The target is acyl carrier protein from Streptomyces.

Target sequence: MPDTGEVSGTVEEAWSEALGKGSSGEEDFFTLGGTSLSAVELMTRVESRLGIDFPVELLFSSRALSEIVDECERRHRDLLSRRGPTT

Starting minibinder sequence: SEEAEFEALQLEAAQTIKAYFKASKGNLSEDFKKALQEMNDLEIRVRKAGKVTEEDIKEAKEIIAELKKLLKEVQ

Predicted structure:
Amino acid sequence: MPDTGEVSGTVEEAWSEALGKGSSGEEDFFTLGGTSLSAVELMTRVESRLGIDFPVELLFSSRALSEIVDECERRHRDLLSRRGPTT
Amino acid sequence: SEEAEFEALQLEAAQTIKAYFKASKGNLSEDFKKALQEMNDLEIRVRKAGKVTEEDIKEAKEIIAELKKLLKEVQ
């Protein structure tokens, strides 16, 4: 089973890279200085690492980092369920 | 509200930029780099001002139209 800590670590690192070291996770992405470019950079990194469809809409929906991580974890579980251990 | 409209435009821009990166395989034309910089500068200016104006909305729409035009050229 994939480690759910891998998802949160990946998203948190991408968040930190997009917004700068030491950025809070308590405010929404735009309030913290996010832009359309940094959002694309964040989602591209997460999608490349995890293979999920990143919920980019949440970056601009007044959501805290923890909410975005939760949705990414859900999508990652769904992805793994579709591919399944049926190999 | 103008804030909500600007947020919707930011999402639209992000989706267009994402599509461009995929279609161009990361090779950005000079025109795309310019449009991207204009959007970035606008977003920074809006954040520093703490408010969104109708001129900001109009400018964002014009930049997004250019991004979409450039996206069609590489698809």

Every structure and binding outcome here is predicted by computation, not measured.

## Candidate 1

Q: E7R in the binder: good idea or bad idea for binding?

A: Good idea: predicted affinity rises over the starting design, making this the running best. On binder helix 1, Glu7 only grazes target Phe60. Arg7 lies against target Phe30 and Phe60, hydrogen-bonds to the Phe60 backbone and forms a salt bridge with target Asp28. Its long, flat-tipped side chain plausibly suits this aromatic patch.

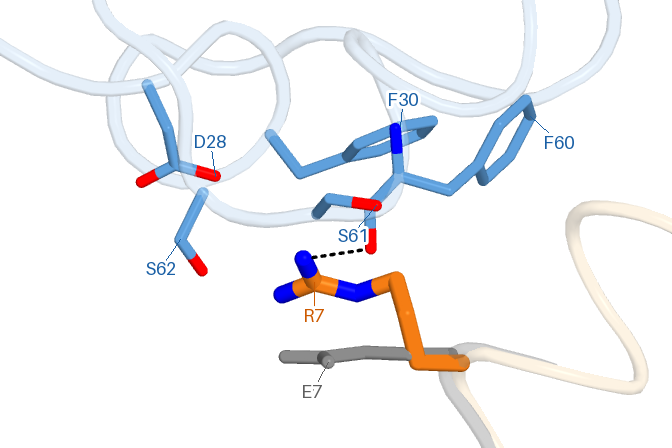
E7R near target Asp28, Phe30 and Phe60, with the old side chain gray, the new one orange and target residues blue. Throughout, dashed lines are the polar contacts of just the one model drawn; some don't hold up in repeat predictions, and the text doesn't count them.

## Candidate 2

Q: My colleague thinks E43V binds more poorly than the running best. Is that true?

A: Yes, predicted binding is far poorer. On binder helix 2, Glu43 rests against target Thr35 and Ser36 and hydrogen-bonds to the serine's backbone and side chain. Valine's side chain cannot make those bonds, which may explain why no reliable binding arrangement emerges.

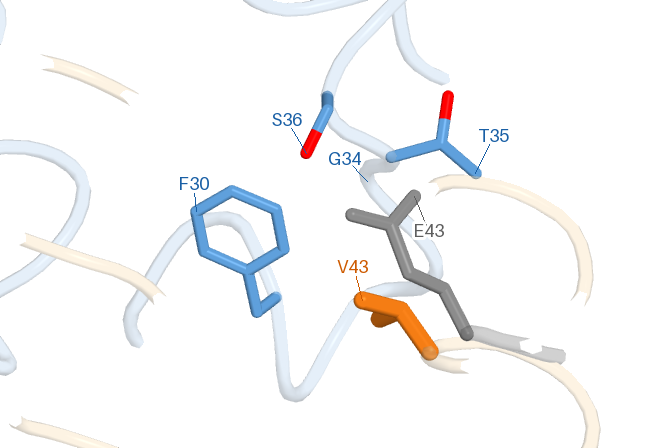
E43V beside target Phe30, Thr35 and Ser36.

## Candidate 3

Q: What does E43H+I44N do to the strength of the complex?

A: It weakens the modelled complex greatly. The binder shifts, and its His43 meets target Phe30 instead of bonding to target Ser36. Binder position 44 stays peripheral, brushing target Phe30 rather than Thr35, while binder Arg7 loses its aromatic packing. Losing Glu43 is a likely cause, though the substitutions are not separated.

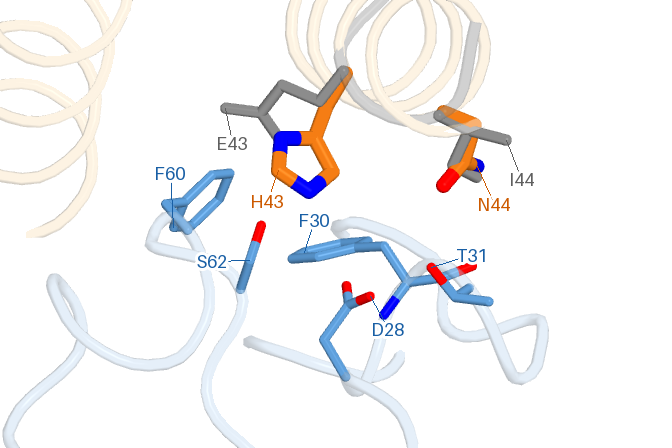
E43H+I44N near target Asp28, Phe30 and Phe60, with the old binder laid onto the new pose.

## Candidate 4

Q: Is E43P a good or bad idea for binding?

A: Bad idea; predicted binding drops. Binder Pro43 makes no lasting contact, giving up glutamate's hydrogen bonds to target Ser36. Proline can also strain a helix, and the contacts do not explain why it costs less than valine.

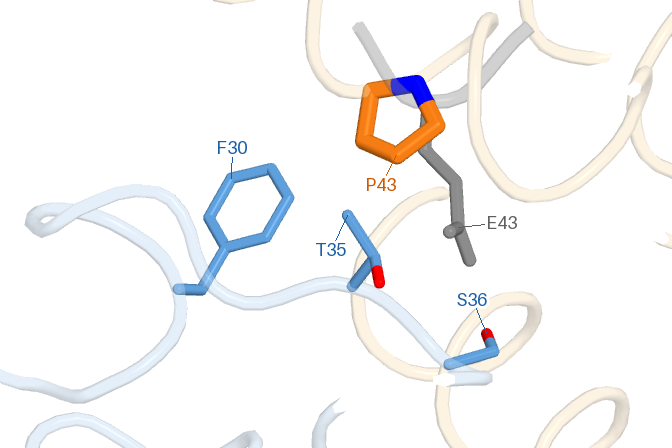
E43P beside target Phe30, Thr35 and Ser36.

## Candidate 5

Q: Does E2L+I17Y bind more poorly than the running best, as my colleague suspects?

A: No, it is predicted to bind more strongly, and both helix 1 substitutions carry forward. Binder Ile17 touches target Ser36 and Val40; the larger Tyr17 also reaches target Leu37, although binder Lys18 leaves that valine. Binder position 2 has no persistent contact before or after, so tyrosine seems the likelier contributor, but it is not tested alone.

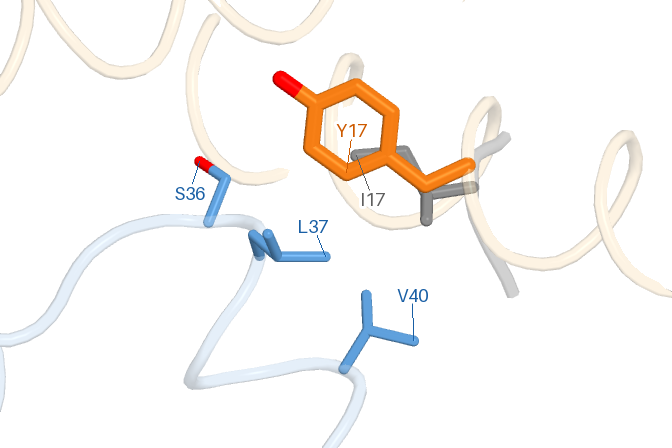
I17Y against target Ser36, Leu37 and Val40.

## Candidate 6

Q: How does E43Y affect the strength of the complex?

A: It sharply weakens predicted binding, and the binder cannot be placed with confidence. A bulky ring probably cannot reproduce the hydrogen bonds that binder Glu43 makes with target Ser36 at the start of a target helix.

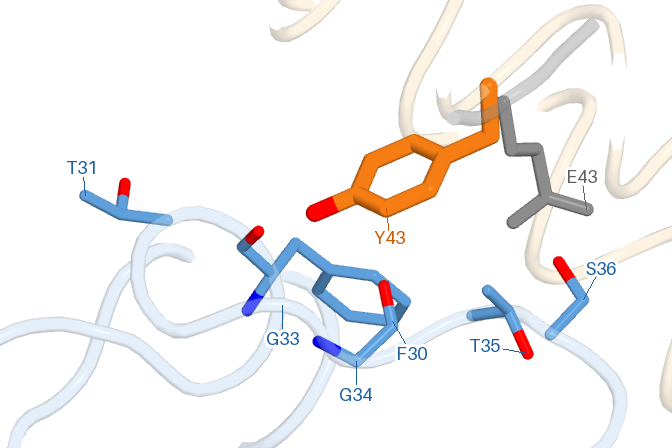
E43Y near target Phe30, Thr35 and Ser36, with the variant laid onto the earlier design's pose.

## Candidate 7

Q: Q10R+N40E: good idea or bad?

A: Bad idea; computed binding falls steeply. On helix 1, binder Arg10 keeps glutamine's contacts with target Phe30 and Phe60 but loses its backbone hydrogen bond to target Ser36. On helix 2, binder Glu40 touches target Thr35 and Leu37 without asparagine's hydrogen bond to the threonine. Binder Arg7 also loses its salt bridge and aromatic packing. Either substitution could be responsible.

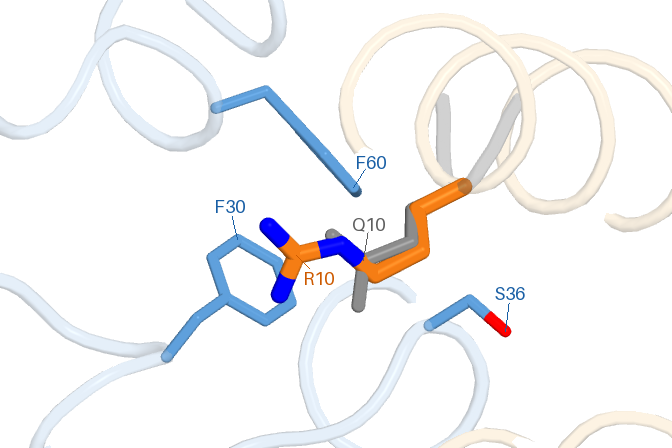
Q10R beside target Phe30, Ser36 and Phe60.

## Candidate 8

Q: My colleague expects Q10K to bind less well than the running best. Do you agree?

A: Yes, predicted binding is much weaker. Binder Lys10 keeps the backbone bond to target Ser36 and contact with target Phe60, but loses target Phe30. Binder Arg7 again comes off both rings, suggesting that a positive charge one helical turn away displaces it.

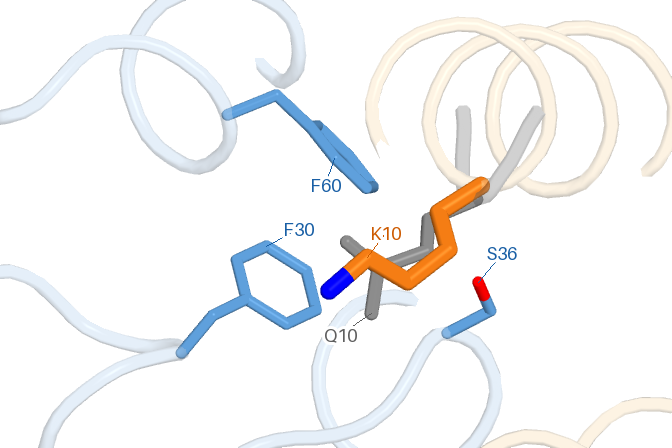
Q10K beside target Phe30, Ser36 and Phe60.

## Candidate 9

Q: What does L36Y do to the strength of the complex?

A: It strengthens the modelled complex and becomes the running best. On helix 2, binder Leu36 touches only target Leu37. Tyr36 covers target Ser36, Leu37 and Val40 and hydrogen-bonds to the serine's backbone, while binder Asn40 gains a bond to the target Leu37 backbone. These gains apparently outweigh losing binder Arg7's salt bridge and binder Gln10's contacts with target Phe30 and Ser36.

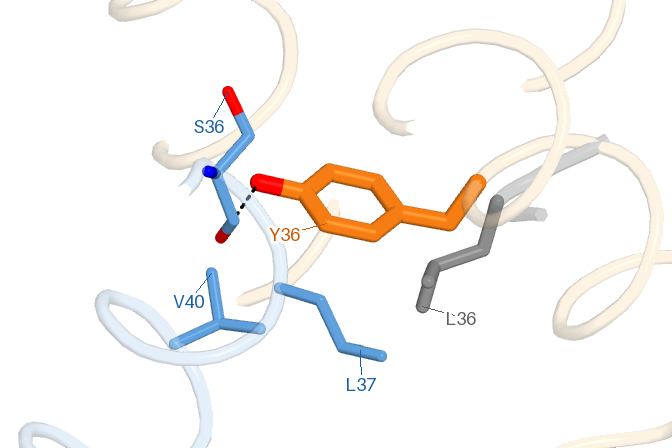
L36Y against target Ser36, Leu37 and Val40, with the old binder laid onto the new pose.

## Candidate 10

Q: Would L11I be a good or bad idea?

A: Bad idea; predicted affinity drops a long way. On helix 1, binder Leu11 sits against target Val56, Glu57 and Phe60, whereas Ile11 misses the valine. Binder Tyr36 and Asn40 also lose hydrogen bonds to the target backbone. Branching closer to the main chain may spoil the fit.

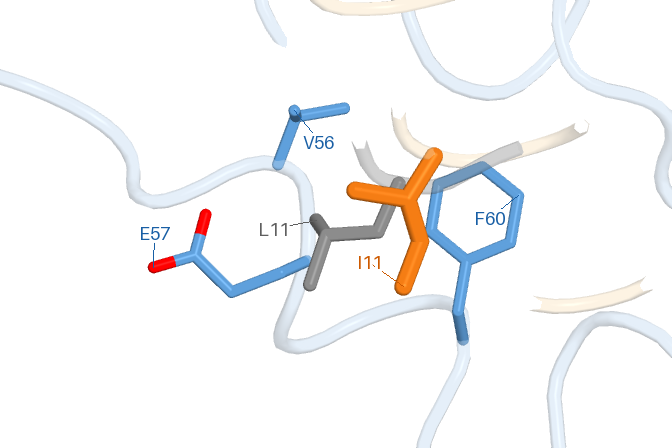
L11I beside target Val56, Glu57 and Phe60.

## Candidate 11

Q: Is it true, as my colleague thinks, that N40L binds more poorly than the running best?

A: Yes, the prediction agrees. Binder Asn40 hydrogen-bonds to target Thr35 and the backbone of target Ser36 and Leu37. Leu40 merely rests against the threonine and leucine, suggesting that this spot prefers a polar partner.

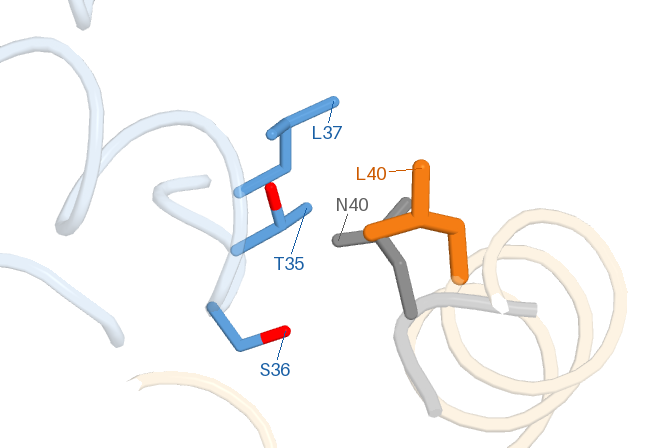
N40L beside target Thr35, Ser36 and Leu37.

## Candidate 12

Q: What happens to the strength of the complex with A14Y?

A: Its predicted strength falls greatly. On helix 1, binder Ala14 touches only target Phe60; Tyr14 adds target Ala39, Val40, Met43 and Val56. However, binder Leu11, Lys18 and Phe21 all lose contacts, so the ring may wedge the surfaces apart.

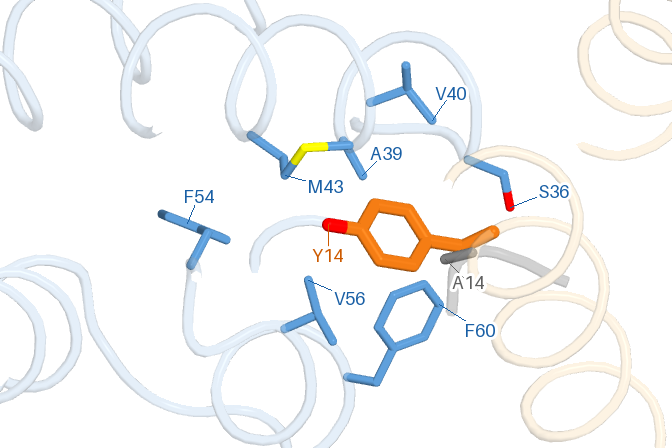
A14Y among target Ala39, Val40, Met43, Val56 and Phe60.

## Candidate 13

Q: R7K+K18F: good idea or bad idea for binding?

A: Bad idea; expected binding is far weaker. On helix 1, binder Phe18 still touches target Met43 but forfeits lysine's salt bridges to target Glu47 and Asp53 and its bond to the target Phe54 backbone. Binder Lys7 pairs with target Asp28 but loses target Phe30. Removing charge beside an acidic patch probably hurts, though neither substitution is isolated.

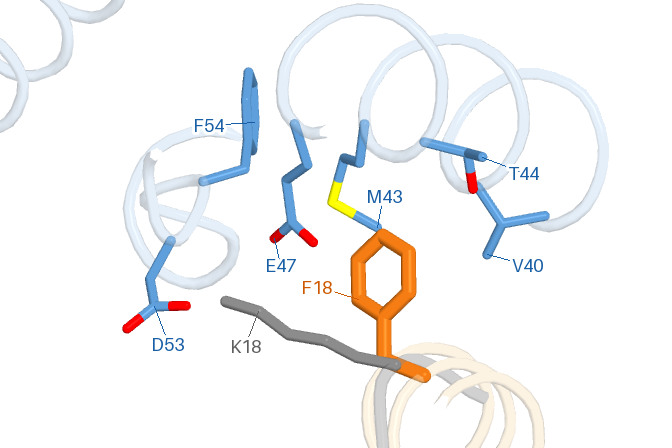
K18F near target Met43, Glu47, Asp53 and Phe54.

## Candidate 14

Q: My colleague says Y36G+N40Y binds less tightly than the running best. What is your opinion?

A: I agree; computed binding is weaker. Binder Gly36 loses tyrosine's hold on target Ser36, Leu37 and Val40, and binder Tyr40 touches target Thr35 without asparagine's hydrogen bonds. The binder shifts, and its Lys18 loses its bonds to target Asp53 and Phe54. Both substitutions may contribute.

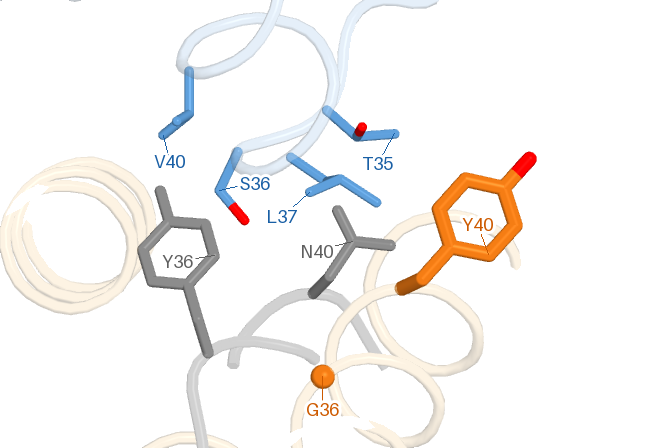
Y36G+N40Y near target Thr35, Ser36, Leu37 and Val40.

## Candidate 15

Q: How does Y36W+E43S change the strength of the complex?

A: It weakens predicted binding severely, leaving no trustworthy bound structure. Both replaced binder residues, Tyr36 and Glu43, hydrogen-bond to target Ser36. The other Glu43 variants suggest that losing glutamate could suffice, so tryptophan cannot be judged separately.

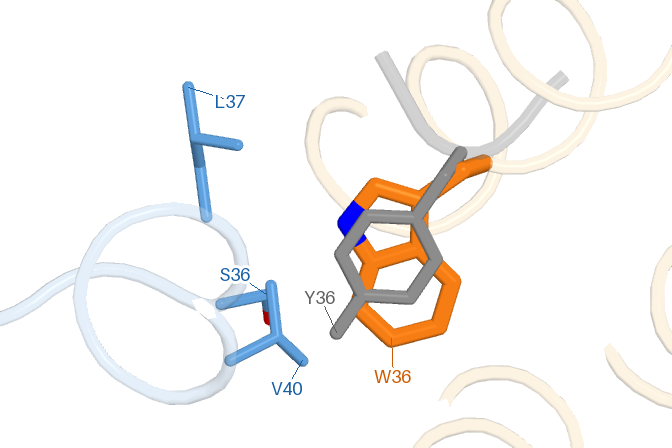
Y36W near target Ser36, Leu37 and Val40.

## Candidate 16

Q: Is F21N a good idea or a bad one?

A: Neither, really. Predicted binding holds steady, and the running best keeps Phe21. This binder helix 1 residue leans on target Thr44, which Asn21 hardly reaches, so that contact seems to matter little.

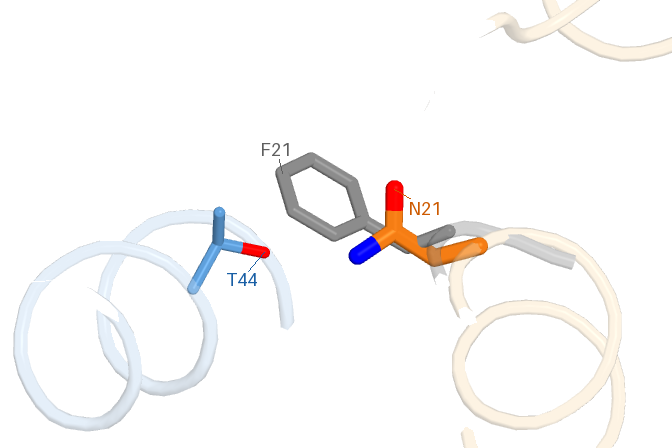
F21N beside target Thr44.

## Candidate 17

Q: Does A14L bind more poorly than the running best, as my colleague believes?

A: Yes, far more poorly in the prediction. Binder Leu14 reaches beyond target Phe60 to target Val40, Met43 and Val56, but binder Lys18 loses its bond to the target Phe54 backbone. As with tyrosine, extra bulk appears to crowd a space that suits alanine.

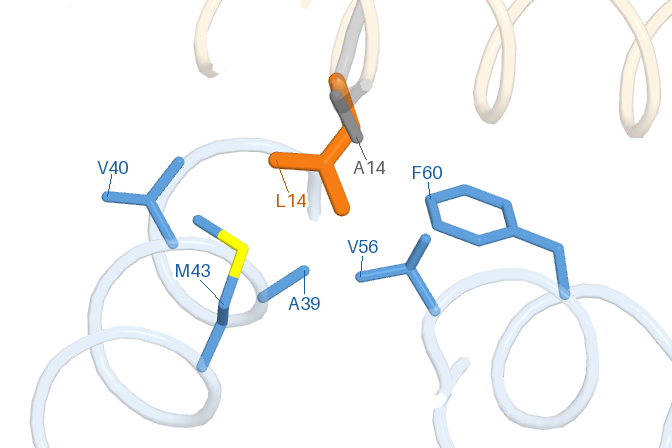
A14L among target Val40, Met43, Val56 and Phe60.

## Candidate 18

Q: What does K18R do to the strength of the complex?

A: It weakens the modelled complex. Binder Arg18 retains lysine's contacts with target Met43, Glu47 and Phe54 but loses the salt bridge to target Asp53, and binder Arg7 leaves target Phe30. Lysine's compact charged tip may fit better between the acidic residues.

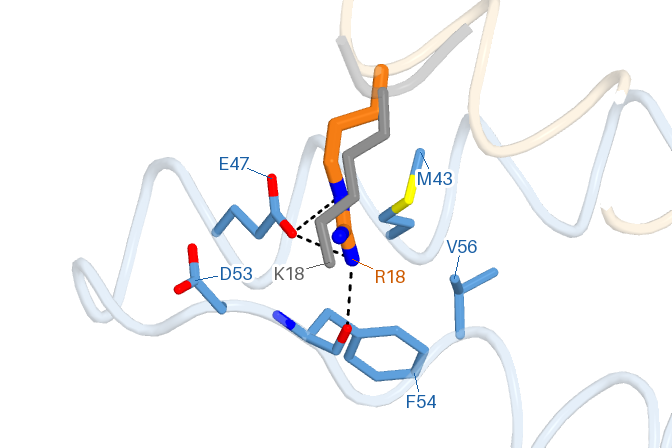
K18R near target Met43, Glu47, Asp53 and Phe54.

## What this target wants

The overall best is candidate 9, carrying E2L+E7R+I17Y+L36Y. It is predicted to bind far better than the start, with a confidently modelled interface.

Final sequence: SLEAEFRALQLEAAQTYKAYFKASKGNLSEDFKKAYQEMNDLEIRVRKAGKVTEEDIKEAKEIIAELKKLLKEVQ

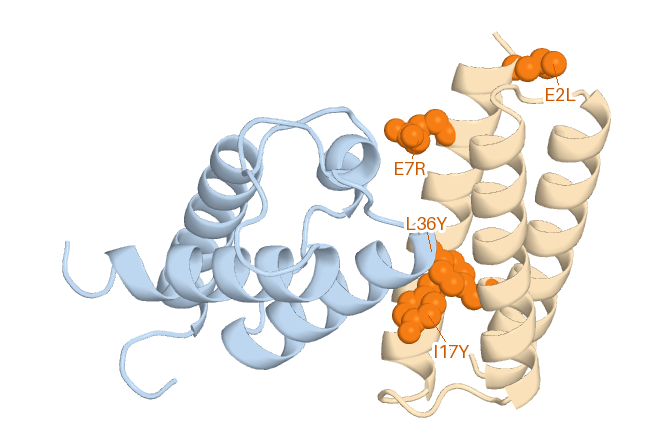
The final complex, with the target pale blue, the binder pale orange and side chains that differ from the start as orange spheres.

On binder helix 1, the predictions favor Arg7 against target Phe30 and Phe60, with neutral Gln10, leucine at 11 and small Ala14 alongside. They favor Lys18 between target Glu47 and Asp53, and probably Tyr17 over target Val40. Binder position 21 tolerates asparagine.

On binder helix 2, they favor hydrogen-bonding partners for target Thr35, Ser36 and Leu37: aromatic Tyr36, the amide of Asn40 and especially the carboxylate of Glu43.

In the binder, the predictions argue against replacing Glu43, positive charge at 10, isoleucine at 11, bulk at 14, arginine at 18 and leucine at 40. Neither added contact nor similar chemistry guarantees that predicted binding is preserved.